# Changing an antibody Fv against general stress protein 14

The target was general stress protein 14 from Bacillales, possibly a single domain of it: MKTLVIVTHPNMDLSRVNKAWVDELQKQGDITVHELFKAYPDENIDVSREQQLVEAHDRIIFQFPLFWYSTPALLKRWFDSVLQYGWAFGPEGTKTAGKEIGVAVSTYGSEASYQPSGSNRFTLQEILRPIEATAHFISASYLPHFSLSDVSNLTDERLVQSRKDYIRYIKNEKQIVNA

The starting antibody Fv was: VH: QVQLVQSGAEVKKPGASVKVSCKASGYTSTDYYISWVRQAPGQGLEWMGVINQDDNTKYAQKLQGRVTMTTDTSTSTAYMELRSLRSDDTAVYYCARVRSGAIDVWGQGTTVTVSS VL: DIQMTQSPSSLSASVGDRVTITCRASEDINKYLSWYQQKPGKAPKLLIYAADNLETGVPSRFSGSGSGTDFTLTISSLQPEDFATYYCQQGLRLVTFGQGTKLEIK

Predicted starting complex, target first:
Amino acid sequence: MKTLVIVTHPNMDLSRVNKAWVDELQKQGDITVHELFKAYPDENIDVSREQQLVEAHDRIIFQFPLFWYSTPALLKRWFDSVLQYGWAFGPEGTKTAGKEIGVAVSTYGSEASYQPSGSNRFTLQEILRPIEATAHFISASYLPHFSLSDVSNLTDERLVQSRKDYIRYIKNEKQIVNA
Amino acid sequence: QVQLVQSGAEVKKPGASVKVSCKASGYTSTDYYISWVRQAPGQGLEWMGVINQDDNTKYAQKLQGRVTMTTDTSTSTAYMELRSLRSDDTAVYYCARVRSGAIDVWGQGTTVTVSS
Amino acid sequence: DIQMTQSPSSLSASVGDRVTITCRASEDINKYLSWYQQKPGKAPKLLIYAADNLETGVPSRFSGSGSGTDFTLTISSLQPEDFATYYCQQGLRLVTFGQGTKLEIK
Repeated sequence: MKTLVIVTHPNMDLSRVNKAWVDELQKQGDITVHELFKAYPDENIDVSREQQLVEAHDRIIFQFPLFWYSTPALLKRWFDSVLQYGWAFGPEGTKTAGKEIGVAVSTYGSEASYQPSGSNRFTLQEILRPIEATAHFISASYLPHFSLSDVSNLTDERLVQSRKDYIRYIKNEKQIVNA
Repeated sequence: QVQLVQSGAEVKKPGASVKVSCKASGYTSTDYYISWVRQAPGQGLEWMGVINQDDNTKYAQKLQGRVTMTTDTSTSTAYMELRSLRSDDTAVYYCARVRSGAIDVWGQGTTVTVSS
Repeated sequence: DIQMTQSPSSLSASVGDRVTITCRASEDINKYLSWYQQKPGKAPKLLIYAADNLETGVPSRFSGSGSGTDFTLTISSLQPEDFATYYCQQGLRLVTFGQGTKLEIK
């Protein structure tokens, strides 16, 4: 199982969670870490390069902080530019078929706030539906998401545990796809 | 000018398998996408699936589990195998090139008859 | 799955007539629609791709229009060689064909 983690954070050096997750991933020999803002500081995505990276891997994890109930803008630009007709979808669109897609998201909001009765009104699963829909559209499967909430009140112990849990998430080959 | 030449007609009994070949010539593209389409007597066209030169496949849901498509790049030949044949699999089977989401070059067709 | 419904299923017309065949998709397919002509005993031939683009070598009397769910193939002045069966095909998600429209001489 070859795993690609596409990381989108505009200020990685200032990110406690996303930086720690990346540091942990880089200790693994079989995980490719691709930082979009580092690769594309002018935000001009090289579509051919990105497509080649995706083709070389079986599992793609999108790692990002939740920005306004969505991804950072550069990741949305990546989806719009890279997932092309004749590559990801359409009759020739076979290149993402059978791949697994997952999300690793960090949030300022607490877990309780991402509930119908919470201040954010919706669960993280509901907020991430556009990515789930994208996965199915391009003939991939969608993994349960990975998250760490309430990052402004994060203890060192929670962060250490999250680093360990993230590796288990990335390396779990039996992700259950519910019908 | 791409040409697709298919293997000859087949007569099979129910429960058997059939494997149809499709040899491409005149092909100069680096991408090689072959679709298989069948047509029962007096009926419309039914898409079966698509394969490329790296054996990346998509199959019609109705046929998932009964159909296997492969390629042999050394001979520029695509293959379609349909297993557990039934009488309603009697049809003309076409291989065809997919280009820009359309099917622009078709083989001559291979008649497969499934009868007792 | 995206279903493609053609109308009419058969049509009788005379040489010189203007003919319109429609195709409706069960969901929005943008412009990812193609039209094919098939004569008895022969493989289909591509006429129109991407809803309104005429394939090389196809006479200009053929035209396509539409987007989303409703599409039309028009033959402006029928010729004797145009009597055939016509199919539409969506290419947004996998591939599906319409059931066909048989165009017969009146």

The site centered on the target's loop from Phe89 to Gly93. Around it lay loop residues Tyr85, Gly86, Ala97 and Ser139, and helical residues Thr94, Lys95, His136 and Phe137.

Binder residues carry H: (heavy) or L: (light) and are numbered sequentially along each chain; unprefixed residues belong to the target. All structures and binding effects were computed, not measured. Each candidate was built from, and compared with, the best so far, called the working design.

## L:G91N and L:R93F

In CDR-L3, L:Gly91 hydrogen-bonded through its backbone to Tyr85, and L:Arg93 rested against Phe137. Replacing both was predicted to be strongly deleterious. No reliable pose emerged, so neither change could be blamed individually.

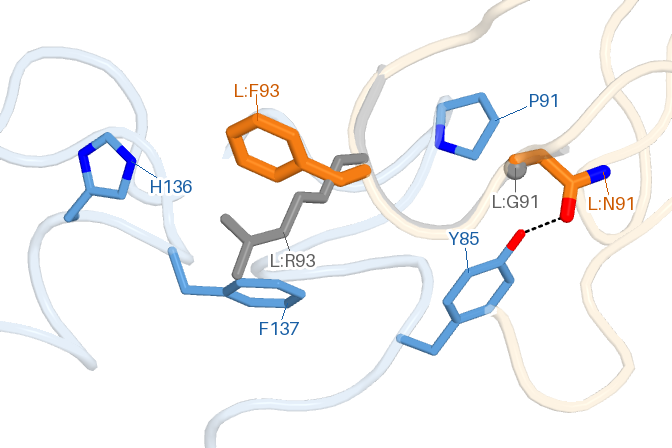
L:G91N and L:R93F near Tyr85, Pro91, His136 and Phe137, with old side chains gray, new ones orange and target residues blue. Only one of the repeated predictions is pictured each time, with dashes for its possible hydrogen bonds; a bond that most other predictions lack is treated as absent in the text.

## H:V98N

H:Val98 in CDR-H3 lay against Pro91 and Glu92. With asparagine, predicted binding was stronger, and this became the working design.

The amide hydrogen-bonded to Glu92, plausibly suiting a carboxylate better than valine's hydrocarbon did. A backbone bond to Glu92 shifted from H:Ser100 to H:Arg99, while H:Tyr33 and H:Asn56 gained contact with Thr94.

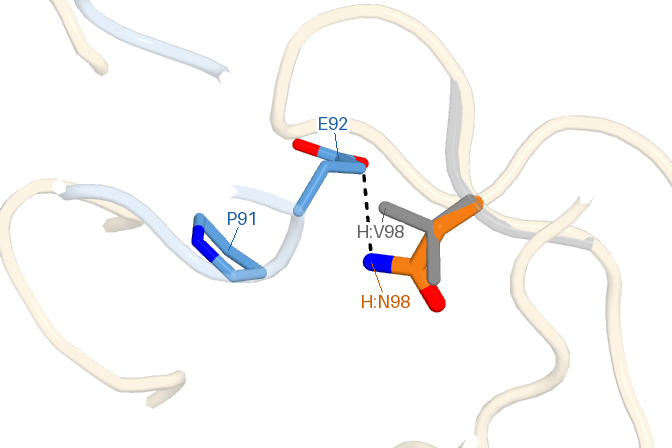
H:V98N beside Pro91 and Glu92.

## H:R99Y and L:G91V

Both original residues used their backbones, H:Arg99 bonding to Glu92 and L:Gly91 to Tyr85. This candidate was far inferior by the score and could not be placed confidently. Position L:91 may lack room for a side chain, although both substitutions there came with a second change.

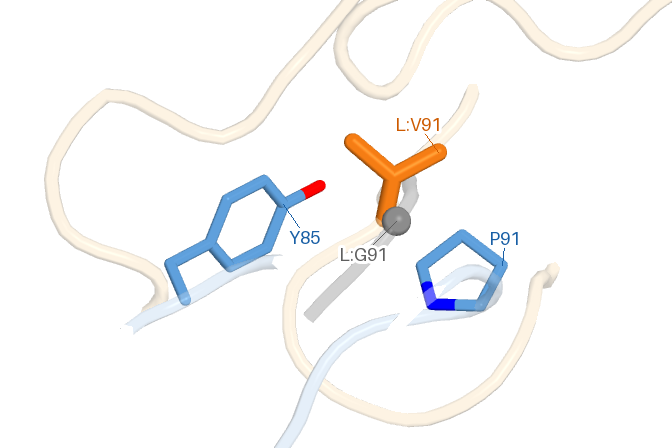
L:G91V near Tyr85 and Pro91.

## H:S100D and L:L92R

H:Ser100 only grazed Tyr85 and Glu92. L:Leu92 nestled against Phe89 and Phe137 and shared a backbone hydrogen bond with Gly90. The pair was computed to be highly unfavorable.

The binding pose was uncertain. An acid near Glu92 or a charge in place of leucine's nonpolar contact could each have been responsible.

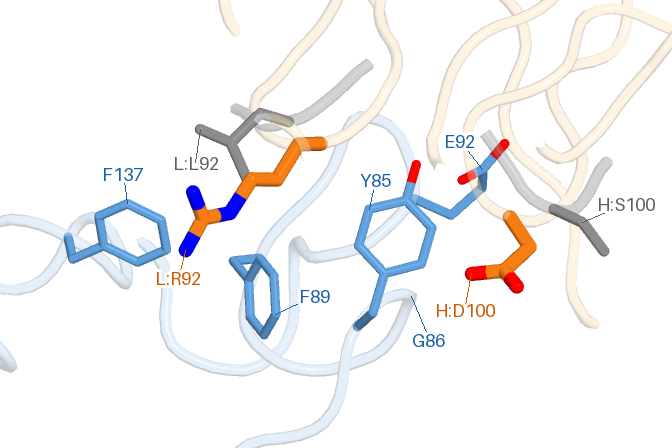
L:L92R and H:S100D, overlaid on the working design's pose, near Tyr85, Phe89, Glu92 and Phe137.

## H:N52D, H:D55G and L:Y32W

In CDR-H2, H:Asn52 brushed Thr94 and Lys95, while H:Asp55 had no lasting contact. L:Tyr32 in CDR-L1 leaned on Tyr85. The candidate was predicted to bind more tightly, and all three changes were kept.

H:Asp52 packed against and hydrogen-bonded to Thr94, and both it and H:Asp54 formed salt bridges with Lys95. L:Trp32 still met Tyr85, H:Gly55 stayed clear, and H:Tyr33 lost its hydrogen bonds to Glu92 and Thr94. Charge pairing probably helped, but this comparison could not divide the credit.

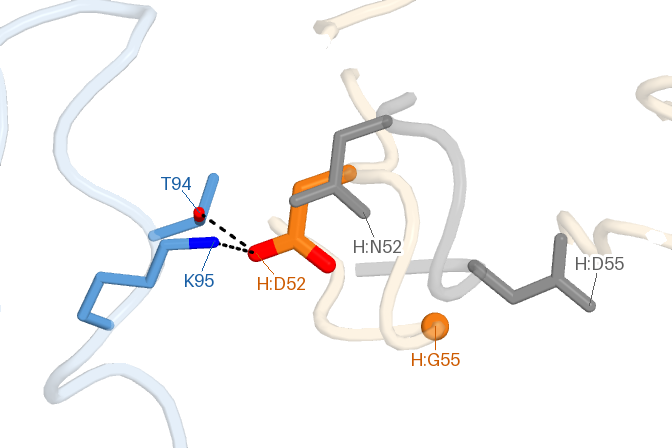
H:N52D and H:D55G with Thr94 and Lys95.

## H:R99H

H:Arg99 held Glu92 through a backbone hydrogen bond. Histidine was predicted to be deleterious. The bond survived, so the contacts did not explain the loss.

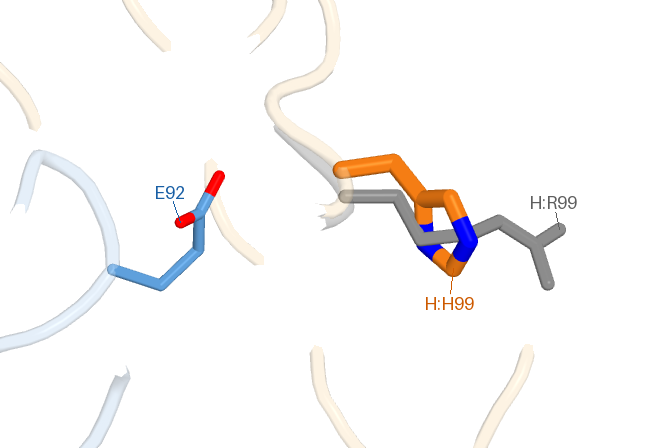
H:R99H beside Glu92.

## H:G101S

The backbone of H:Gly101 in CDR-H3 also bonded to Glu92. Predicted binding was weaker with serine, which touched Tyr85 but gave up that bond. Glycine probably permitted a close approach or backbone shape that serine disturbed.

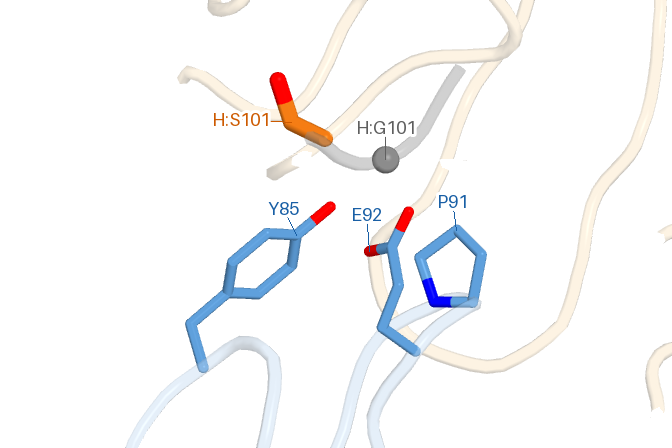
H:G101S among Tyr85, Pro91 and Glu92.

## H:K58R

H:Lys58 in CDR-H2 hydrogen-bonded to the backbones of Gly90 and Gly93 and lay against Ala97. The arginine candidate was inferior by the score.

Arginine kept the Ala97 contact but traded the glycine bonds for one to Ser139, and H:Asp52 and H:Asn56 stopped packing against Thr94. Lysine's compact amino group apparently fitted the loop's carbonyls better than a broad guanidinium.

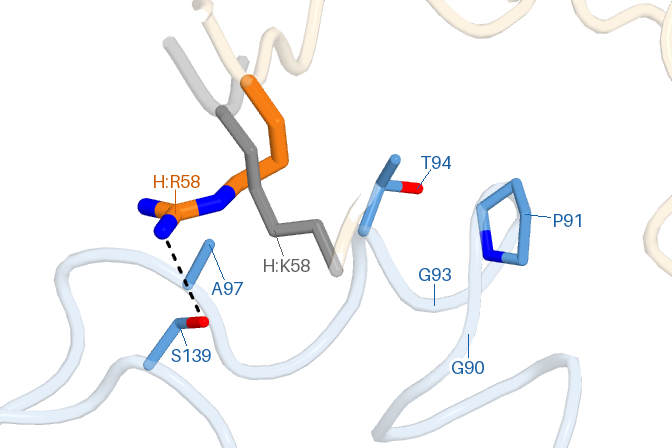
H:K58R with Gly90, Gly93, Thr94, Ala97 and Ser139.

## H:D52E

H:Asp52 engaged Thr94 by packing and hydrogen bonding, and Lys95 by a salt bridge. Lengthening it by one methylene made predicted binding much weaker.

Glutamate kept both polar links but lost the packing. The H:Asp54 salt bridge also vanished, as did contacts from H:Asn56 to Thr94 and H:Lys58 to Ala97. The extra length probably displaced its neighbors.

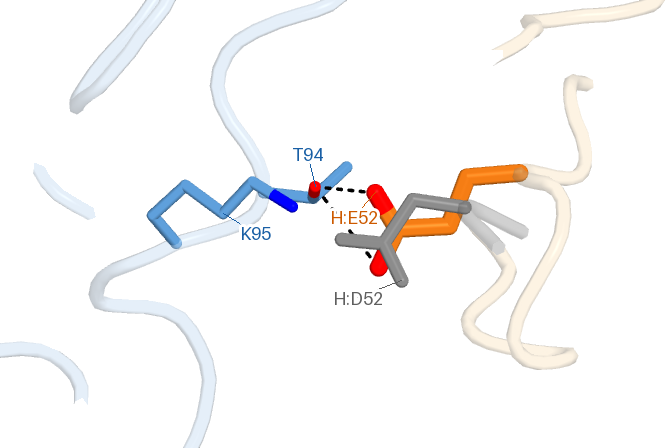
H:D52E facing Thr94 and Lys95.

## H:Y33H, H:S100N and L:V95F

H:Tyr33 in CDR-H1 spanned Glu92 and Thr94, H:Ser100 skimmed Tyr85 and Glu92, and L:Val95 in CDR-L3 sat against Pro91. Together the changes were computed to be unfavorable.

H:His33 added hydrogen bonds to Thr94 and the Glu92 backbone, H:Asn100 remained peripheral, and L:Phe95 still met Pro91. These contacts offered no clear cause, and showed that extra hydrogen bonds need not improve a prediction.

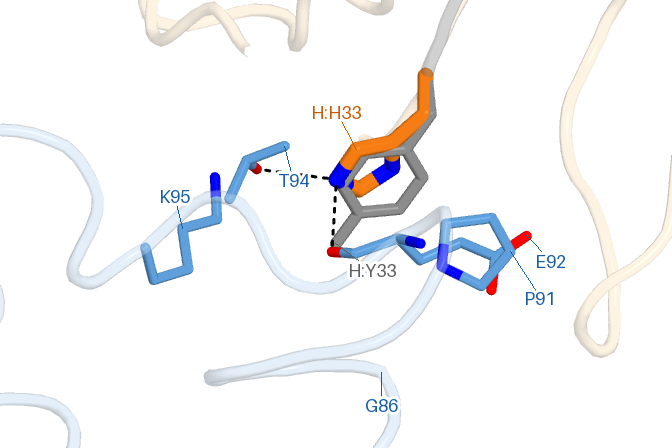
H:Y33H near Glu92, Thr94 and Lys95.

## H:Y33F and H:D52P

H:Tyr33 covered Glu92 and Thr94, while H:Asp52 linked Thr94 and Lys95. This candidate was predicted to bind far more weakly, with no dependable pose. Proline cannot form a salt bridge and restricts the backbone, but tyrosine's missing hydroxyl may also have mattered.

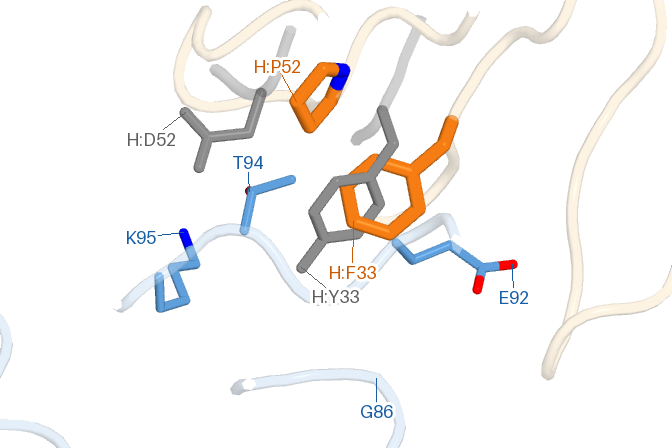
H:Y33F and H:D52P near Glu92, Thr94 and Lys95.

## H:D52N

This change returned H:Asp52, the partner of Thr94 and Lys95, to its starting identity. It was predicted to be strongly deleterious.

Asparagine kept the Thr94 hydrogen bond but lost the packing and salt bridge, and new bonds to Glu92 from H:Tyr33 and H:Asn98 did not compensate. Taken with glutamate's result, this suggested that the position needed both negative charge and short reach.

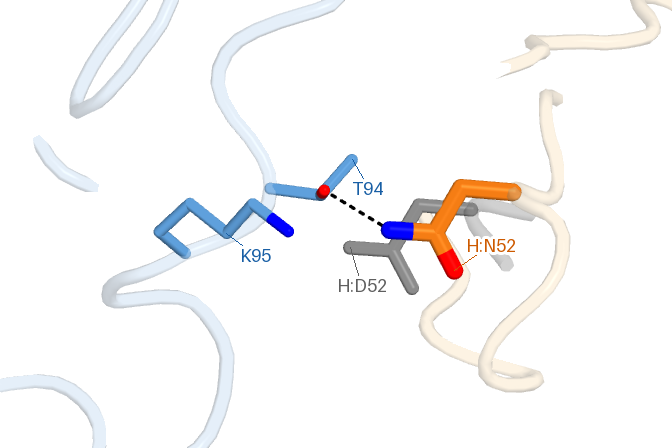
H:D52N beside Thr94 and Lys95.

## H:Y33K and H:D52S

These changes replaced the ring lying across Glu92 and Thr94 and the acid bridging Thr94 and Lys95. By the score, the result was greatly inferior.

H:Lys33 touched only Glu92, without a salt bridge, and H:Ser52 retained only the Thr94 hydrogen bond. Losing the charge pair and the Thr94 packing probably both contributed.

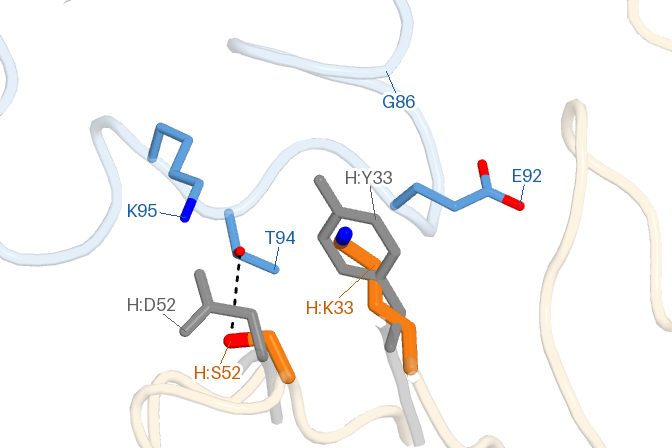
H:Y33K and H:D52S with Glu92, Thr94 and Lys95.

## H:R99N

H:Arg99 contacted the target only through its backbone bond to Glu92. With asparagine, the design was predicted to bind more weakly. That bond persisted and H:Ser100 added another, leaving the decline unexplained. Arginine may have supported the loop's shape or attracted Glu92 from a distance, which would also fit histidine's result.

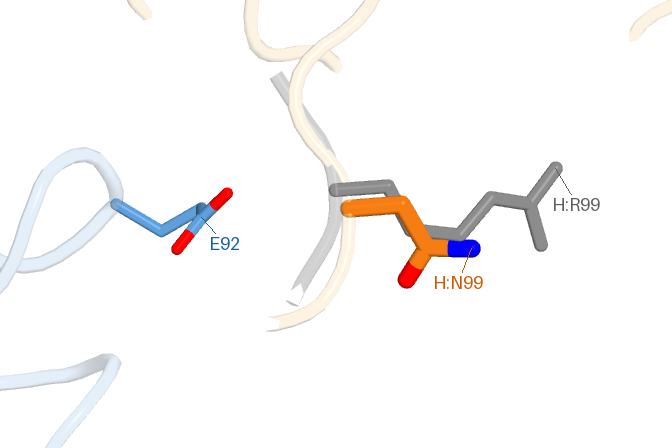
H:R99N next to Glu92.

## H:Y33M

H:Tyr33, which packed against Glu92 and Thr94, was changed alone here. Methionine was computed to be unfavorable.

It reached only Glu92, and H:Asp52 also lost its packing against Thr94, although H:Lys58 gained some. A flexible chain probably supported this corner less well than tyrosine's broad ring.

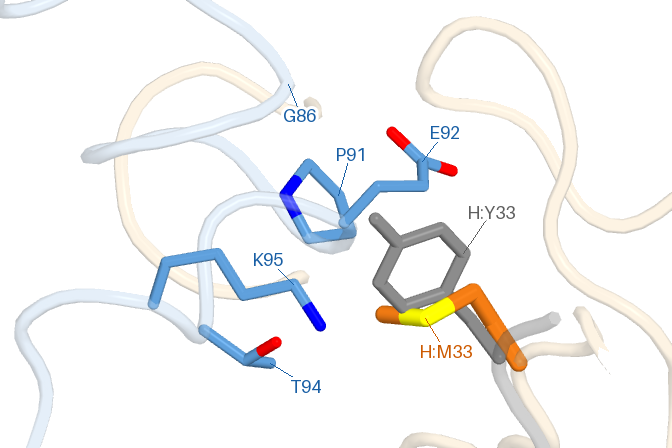
H:Y33M near Pro91, Glu92 and Thr94.

## H:Y32F and H:I103M

Neither H:Tyr32 in CDR-H1 nor H:Ile103 in CDR-H3 touched the target consistently. The pair was predicted to be beneficial and was kept. The new residues also stayed away from the target, so any benefit was presumably indirect, perhaps through loop packing.

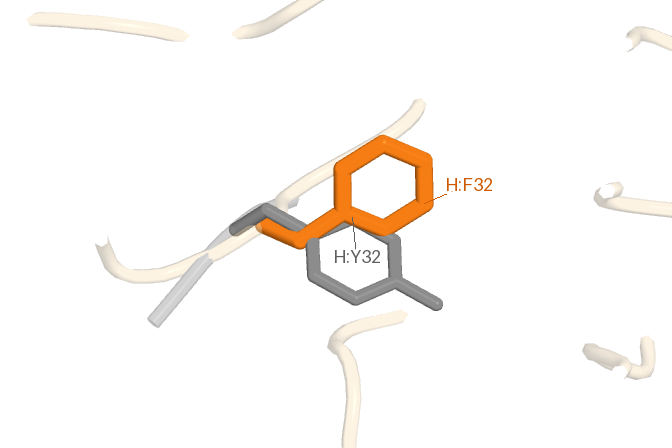
H:Y32F, with no target residue close enough to be drawn.

## The resulting design

The best design overall combined H:Y32F, H:N52D, H:D55G, H:V98N, H:I103M and L:Y32W: VH: QVQLVQSGAEVKKPGASVKVSCKASGYTSTDFYISWVRQAPGQGLEWMGVIDQDGNTKYAQKLQGRVTMTTDTSTSTAYMELRSLRSDDTAVYYCARNRSGAMDVWGQGTTVTVSS VL: DIQMTQSPSSLSASVGDRVTITCRASEDINKWLSWYQQKPGKAPKLLIYAADNLETGVPSRFSGSGSGTDFTLTISSLQPEDFATYYCQQGLRLVTFGQGTKLEIK

Its interface was modelled confidently, and its predicted binding was much stronger than that of the starting Fv.

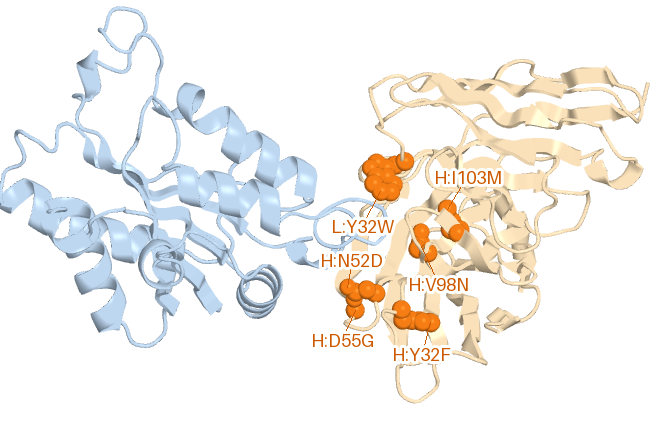
The whole complex, with the target pale blue, the binder pale orange and side chains differing from the start as orange spheres.

## What the predictions favor

At Thr94 and Lys95, the predictions favored a short acid at H:52, accompanied by H:Asp54 and H:Asn56. Around Glu92, they favored tyrosine at H:33, asparagine over valine at H:98, arginine at H:99 and glycine at H:101, the latter two bonding through their backbones. Lysine at H:58 suited the Gly90 and Gly93 backbones.

The light chain supplied an aromatic L:32 and the L:Gly91 backbone at Tyr85, L:Leu92 and L:Arg93 at Gly90 and Phe137, and a nonpolar L:Val95 at Pro91. These positions were varied only in combinations, so their individual preferences remained less certain.

The predictions argued most clearly against lengthening or neutralizing H:Asp52. They also disfavored methionine at H:33, arginine at H:58, histidine or asparagine at H:99, serine at H:101 and, tentatively, side chains at L:91.